# Shaping a minibinder for an AraC family ligand binding domain

The surface this binder covers has two parts: a helical patch with exposed hydrophobic side chains, and a neighboring stretch of strands and loops, with charged residues around the edges. It belongs to an AraC family ligand binding domain-containing protein from Pseudomonas aeruginosa.

Target sequence: MLIDLPSTRPVFAYAQDYLHGERVELHRHSRAQLIHALSGVVTVGTAEGTWVVPPGRGVWLPAGIEHALRFAGQVRMRTLFIAPQARHDLPQDCRVVDVPPLLRQLIVAAMRIAPDYPPGGRDERVMELILDELRVLPILALHVPQPVDPRLAALCRSLRAEPAADWSLGYAARRLGVSPRTLTC

Starting minibinder, 91 residues: SNKLSEGAQSFIQQMAYIFLMEIQEGESDMQFLRNLVKVMVGLIKENMKDIDEDELDELQEAAENAIENPEDAEYQEEFYDIFEEIMRQGQ

Modelled complex:
Amino acid sequence: MLIDLPSTRPVFAYAQDYLHGERVELHRHSRAQLIHALSGVVTVGTAEGTWVVPPGRGVWLPAGIEHALRFAGQVRMRTLFIAPQARHDLPQDCRVVDVPPLLRQLIVAAMRIAPDYPPGGRDERVMELILDELRVLPILALHVPQPVDPRLAALCRSLRAEPAADWSLGYAARRLGVSPRTLTC
Amino acid sequence: SNKLSEGAQSFIQQMAYIFLMEIQEGESDMQFLRNLVKVMVGLIKENMKDIDEDELDELQEAAENAIENPEDAEYQEEFYDIFEEIMRQGQ
């Protein structure tokens, strides 16, 4: 893991593949991070919550946020490490983001760009466009927050307590003492 | 109508993310996962009256395949794709 690589350039791209069940231990680094998987699923854990990152999505981690990773399936992870001063308006909290086709292809291209890419050339223009695309990414509120919705937490406790029951929406509503329509209100 | 309230959309989405997190935990609680999916499908039917039953069957099938083959990301990706299409119909 290249978490301490010194770089004078605003963006550093890193590619790593992982097997199912592999983990990256809890760590932090001075650069912000965009995690994107070309295949497989990445789970990101922080003190604020847990984010499941399917293909086509990403998670933004601000500089200094402590995090750990887990992988489902064979994961082709493509990561951008971004200097926090690269743009003044980069997100300051953890967020799930959509990764539209243009940005996805820019990320793939960035994997072939050296960390010390010279100023003024095509490689710099790719990295600068990435930074511009990060500013306009659709932000999705897709995560399991802490604390979890109390009704969902209660449902999950009941599901774990009675694995052999014949679960249905109706049964779940009865176990929680609500109507089926009320469960998601 | 298939339109989901913000509360229903959020609750159902969190169920799907719990499903995917639990598959990744390395702890095999397959019956919890099956029951979670059954309740989730029930909520989709309750809140999306015109939803295609074949699409719900495909979601359940993808979920079962993911439960039985947790190391094969194609089944989790298939589950995601079907689920996101269903949620898009609810917007």

The binder's helix 2 lies along the helical patch, helix 4 meets the strands and loops, and helix 1 spans both. Every structure here, and every gain, loss or tie, is a computational estimate rather than a measurement. Each step makes substitutions in the best binder so far, called the parent sequence.

## 1. What does E77L do in helix 4?

E77L is predicted to be harmless, and the parent sequence stays. Glutamate hydrogen bonds to the backbone of target G40 and rests on P55. Leucine gives up that bond but packs against target V41, P54 and P55, apparently an even trade.

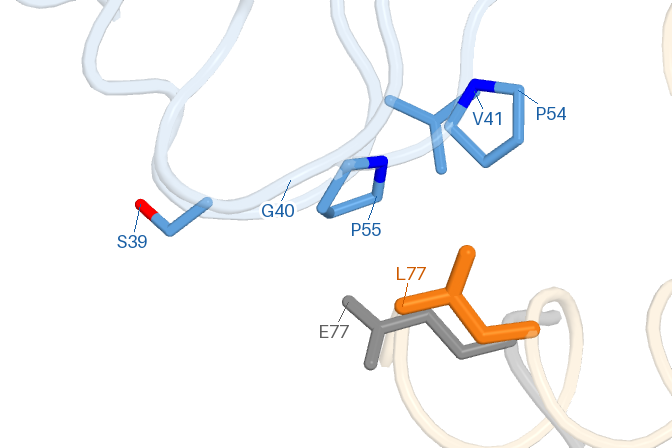
E77L beside target G40, V41, P54 and P55, with the old side chain gray, the new one orange and target residues blue. Only one of the repeated predictions is pictured each time, with dashes for its possible hydrogen bonds; the text follows the consensus of the predictions, so the two can differ.

## 2. How does the charge reversal E84K fare?

The prediction is level, so E84K is not kept. This helix 4 glutamate forms a salt bridge with target R57, which lysine hardly reaches. The bridge seems dispensable, as exposed ion pairs often are.

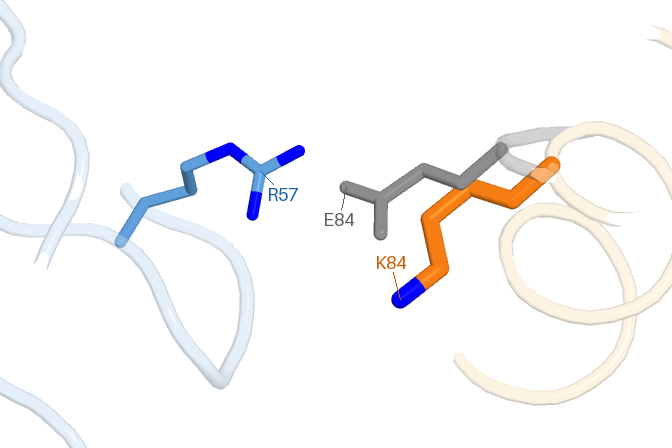
E84K and target R57.

## 3. What happens with E25R in helix 1?

By the model, E25R is about as likely to bind as the parent sequence, which stands. The salt bridge to target R70 disappears and arginine finds no lasting partner, suggesting that this ion pair also contributes little.

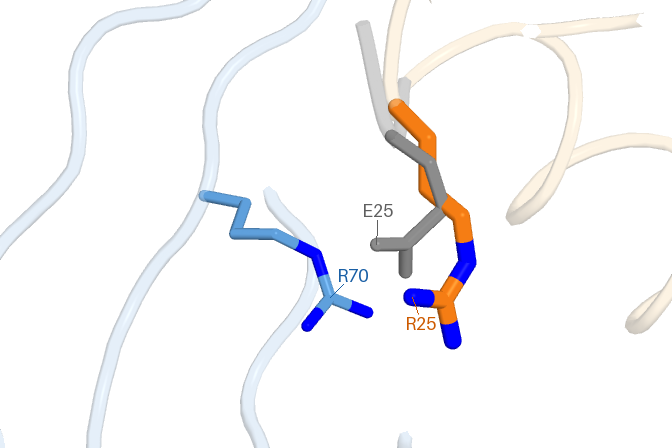
E25R and target R70.

## 4. Does the isomer swap I18L matter?

I18L performs about the same in silico and is set aside. In helix 1, isoleucine touches target L152 and C156, while leucine keeps only L152. The exact hydrophobic shape does not appear critical.

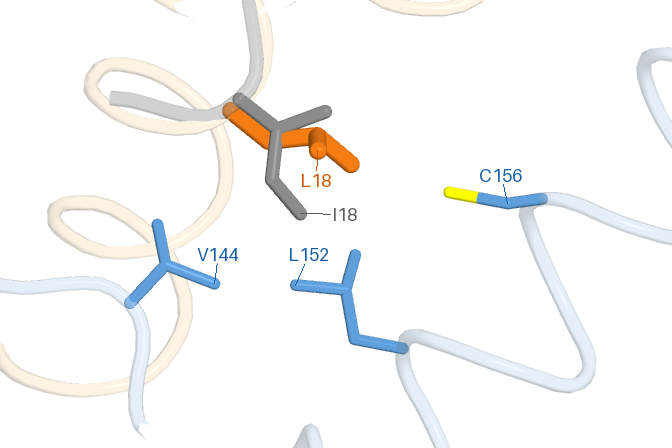
I18L with target V144, L152 and C156.

## 5. What do F11Q, L36K and E46R do together?

The trio is predicted to bind worse and is dropped. In the parent sequence, F11 of helix 1 nestles among target D149, R151, L152, L183 and T184. On helix 2, L36 meets target L159, and E46 lies against L169 and pairs with R181.

The variant docks differently, with Q11 at target H27, K36 at Y14 and R46 at D4. Losing hydrophobic anchors while reversing a charge plausibly undoes the original fit, though no single substitution can be blamed.

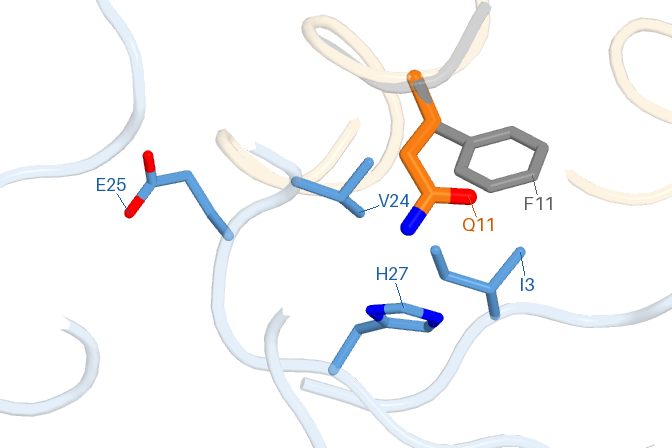
F11Q with target I3, V24, E25 and H27, the old binder laid onto the new pose.

## 6. What does E71Y change in a loop?

The prediction hardly moves, and E71Y is not adopted. Glutamate and tyrosine both lean on target H20, so the aromatic ring brings no new partner.

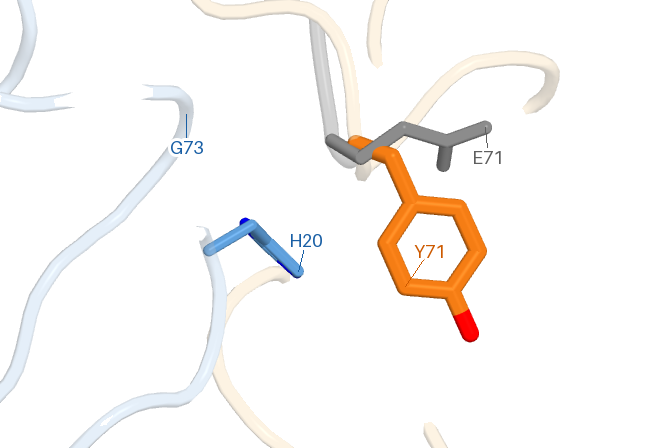
E71Y near target H20 and G73.

## 7. How does E25L compare?

E25L ties in the prediction, leaving the parent sequence in place. Leucine lies against target R70 where glutamate made a salt bridge. Together with step 3, this suggests that binder position 25 tolerates very different chemistries.

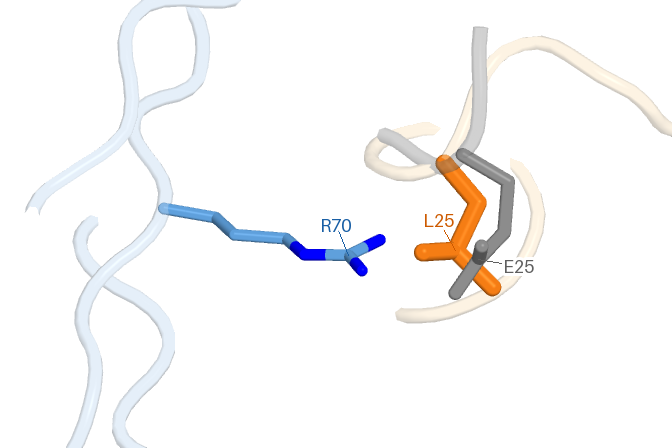
E25L and target R70.

## 8. What comes of Y17E, Q31M and E77K?

The set is predicted to be neutral and is not carried forward. In helix 1, Y17 covers target V52, L142 and V144, whereas glutamate touches V52 and H143. M31 in helix 2 keeps glutamine's contact with target P163. K77 loses the bond to target G40 and only grazes P55. Small gains and losses may cancel.

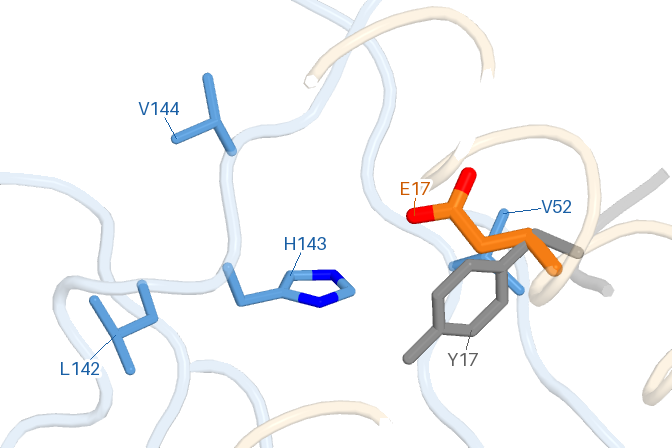
Y17E with target V52, L142, H143 and V144.

## 9. Where do G7N, Q24S and Y80F lead?

This combination comes out ahead in the prediction and becomes the parent sequence. In helix 1, G7 only brushes target T184, while asparagine reaches C185. S24 gives up glutamine's hydrogen bond to target T43 but stays against A72. In helix 4, F80 keeps target P54 and adds L142, a greasy neighbor suited to a ring without a hydroxyl. This step cannot separate their contributions.

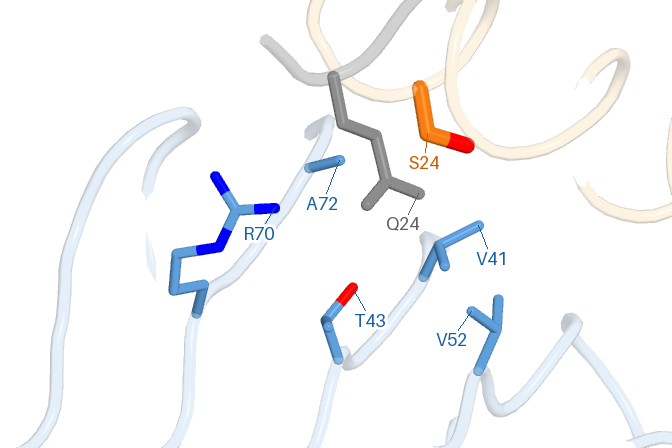
Q24S with target V41, T43, V52, R70 and A72.

## 10. What is the effect of F11Q, E22D and V39R?

The variant is predicted to bind far worse and is discarded. Q11 holds none of phenylalanine's contacts, although D22 in helix 1 preserves the salt bridge to target R160. In helix 2, V39 sits against target W167 and A172; arginine lies against L155 and L159 instead, and the binder shifts.

Removing the ring and pushing a charge into a hydrophobic patch are both plausible causes. F11Q also features in step 5, but never appears alone.

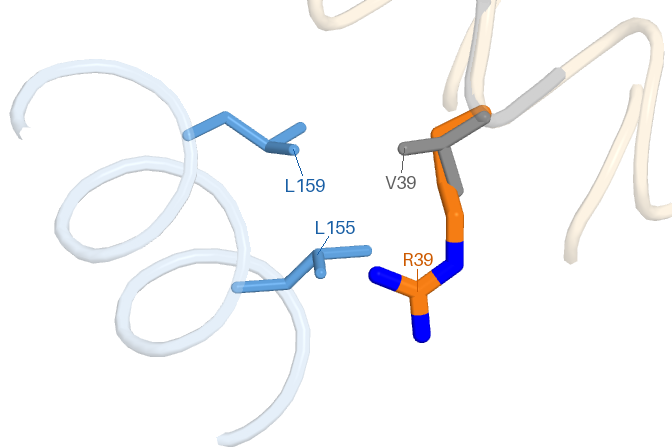
V39R with target L155 and L159, the old binder laid onto the new pose.

## 11. What does N35L do in helix 2?

N35L is predicted to make no real difference and is not retained. Asparagine hydrogen bonds to the backbone of target P163 and touches W167. Leucine packs against both and adds L159, while binder Q31 takes up a bond to the P163 backbone, perhaps compensating.

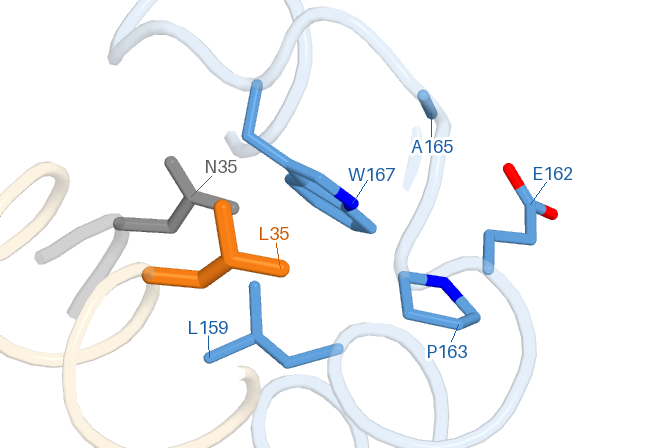
N35L with target L159, P163 and W167.

## 12. How does G42S play out?

G42S draws level in silico, so the parent sequence continues. Serine lets helix 2 rest on target L169, which glycine scarcely reaches. So small an addition apparently counts for little.

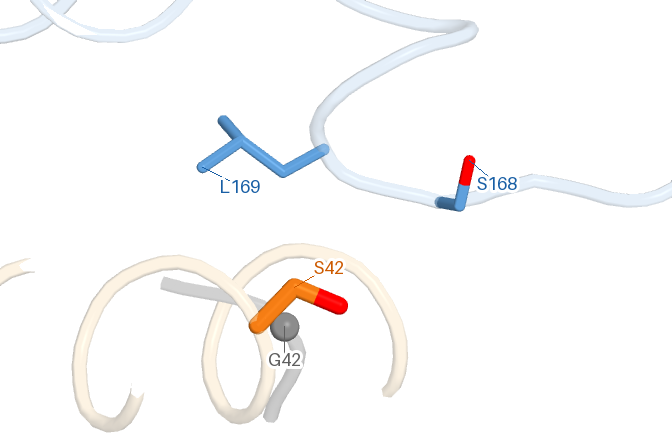
G42S beside target S168 and L169.

## 13. What about N7G, N47E and F80Y?

Together they are predicted to be harmless, and none is kept. G7 loses target C185, Y80 loses L142, and helix 2 position 47 only skims T184 with either side chain. Undoing these parts of step 9 costs little, which points toward Q24S as the source of that gain, although N47E clouds the comparison.

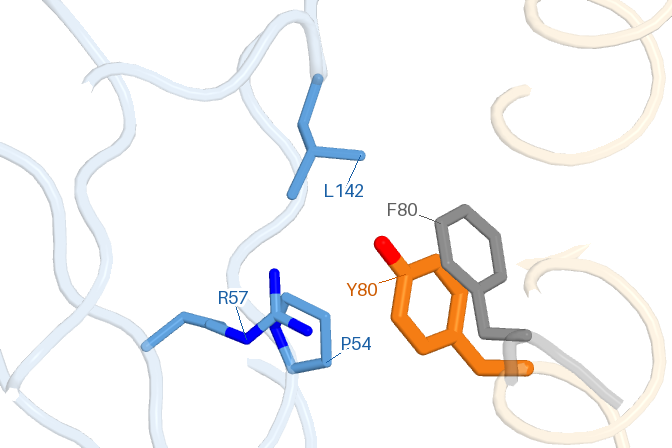
F80Y with target P54, R57 and L142.

## 14. How do L20M, V39I and A73M fare?

They come out behind in the prediction and are dropped. In helix 1, M20 touches target P54 where leucine touched V52. I39 adds target L155 and L159 to valine's partners. In helix 4, A73 barely meets target G40, while methionine reaches S39 and P55. The added contacts do not explain the loss; crowding is one possibility.

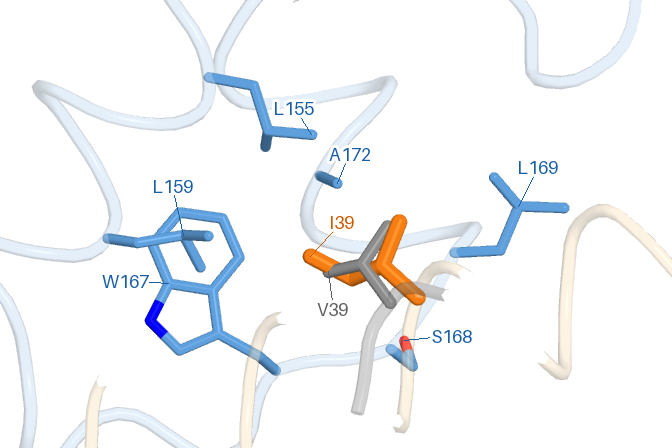
V39I with target L155, L159, W167 and A172.

## 15. What does S24N do?

S24N is predicted to be helpful and joins the parent sequence. Serine touches target A72, while asparagine spans both V41 and A72, and nearby binder M21 settles against the same pair. A compact polar side chain may fit these strands better than the original, longer glutamine, with asparagine filling the space more fully than serine.

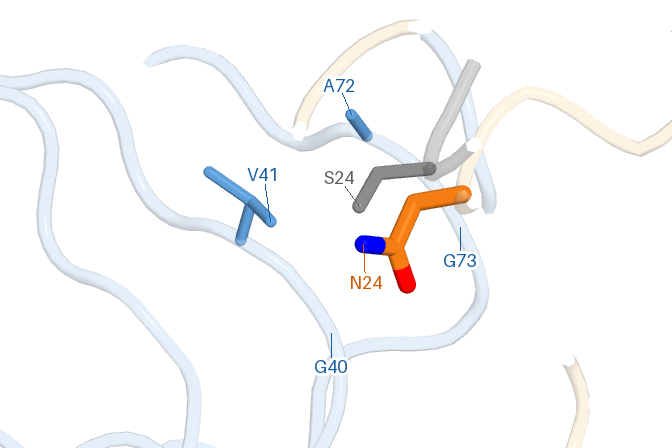
S24N with target G40, V41, A72 and G73.

## 16. What follows from I18V, E25Q and D81E?

The variant underperforms in silico, and the parent sequence is unchanged. The shorter V18 retreats from target L152 and C156. Q25 loses glutamate's contact with target H20, and in helix 4, E81 loses aspartate's salt bridge to target R57. Position 25 was tolerant earlier, so the other substitutions are likelier causes, though neither is isolated.

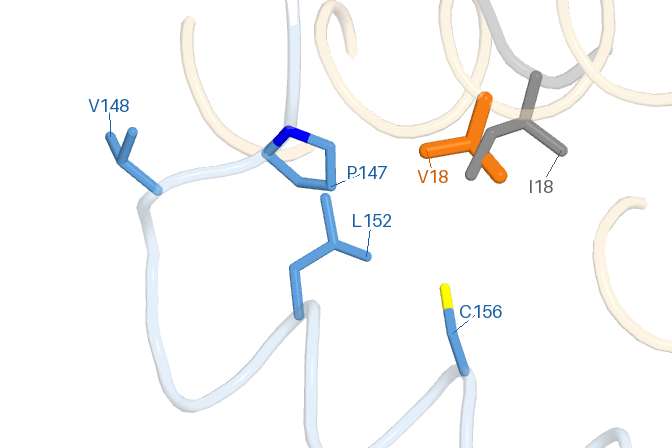
I18V with target P147, L152 and C156.

## 17. What happens with I18Q?

I18Q is predicted to bind better and is kept. Glutamine stays against target C156 but lets go of L152. Elsewhere, binder A8 gains target T184, N24 gains G40 and K38 gains W167. Since leucine was neutral and valine belonged to a losing set, this site may favor reach with a polar tip. The contacts alone do not settle why.

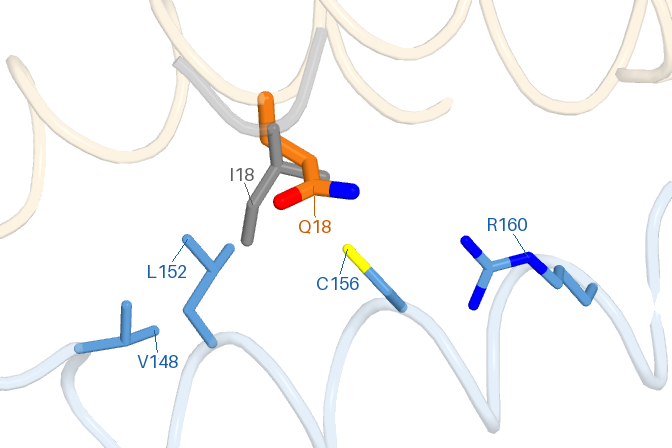
I18Q with target V148, L152, C156 and R160.

## What this target wants

The best design comes from step 17 and differs from the start by G7N, I18Q, Q24N and Y80F. It is predicted to bind far better than the starting design, with a confidently modelled interface.

Final sequence: SNKLSENAQSFIQQMAYQFLMEINEGESDMQFLRNLVKVMVGLIKENMKDIDEDELDELQEAAENAIENPEDAEYQEEFFDIFEEIMRQGQ

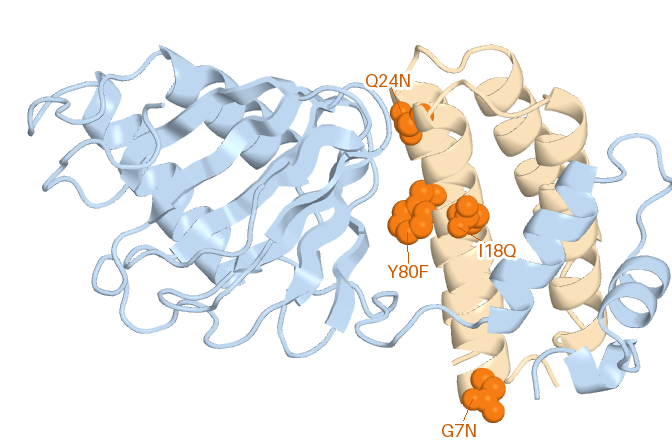
The final complex, with the target pale blue, the binder pale orange and side chains that differ from the start as orange spheres.

The predictions favor a hydrophobic grip on the target's helical patch. Binder F11 sits against target R151, L152 and T184, binder F32 and L36 against L159, V39 against W167 and A172, and L43 against L169 and L183. Across the strands and loops, binder Y17, L20, M21 and F80 cover target V41, V52, P54 and A72.

The clearest predicted gains come from uncharged polar side chains in helix 1: asparagine at 24, beside target G40, and glutamine at 18, against target C156. Binder positions 25, 35, 71, 77 and 84 accept the alternatives tried, so their hydrogen bonds and salt bridges look negotiable.

The predictions argue against replacing F11 with a polar residue while putting a charge at 36 or 39. They also disfavor enlarging 20, 39 and 73 together, and shortening 18 while changing 25 and 81. Each of these warnings rests on combined substitutions, so none pins the loss on one position.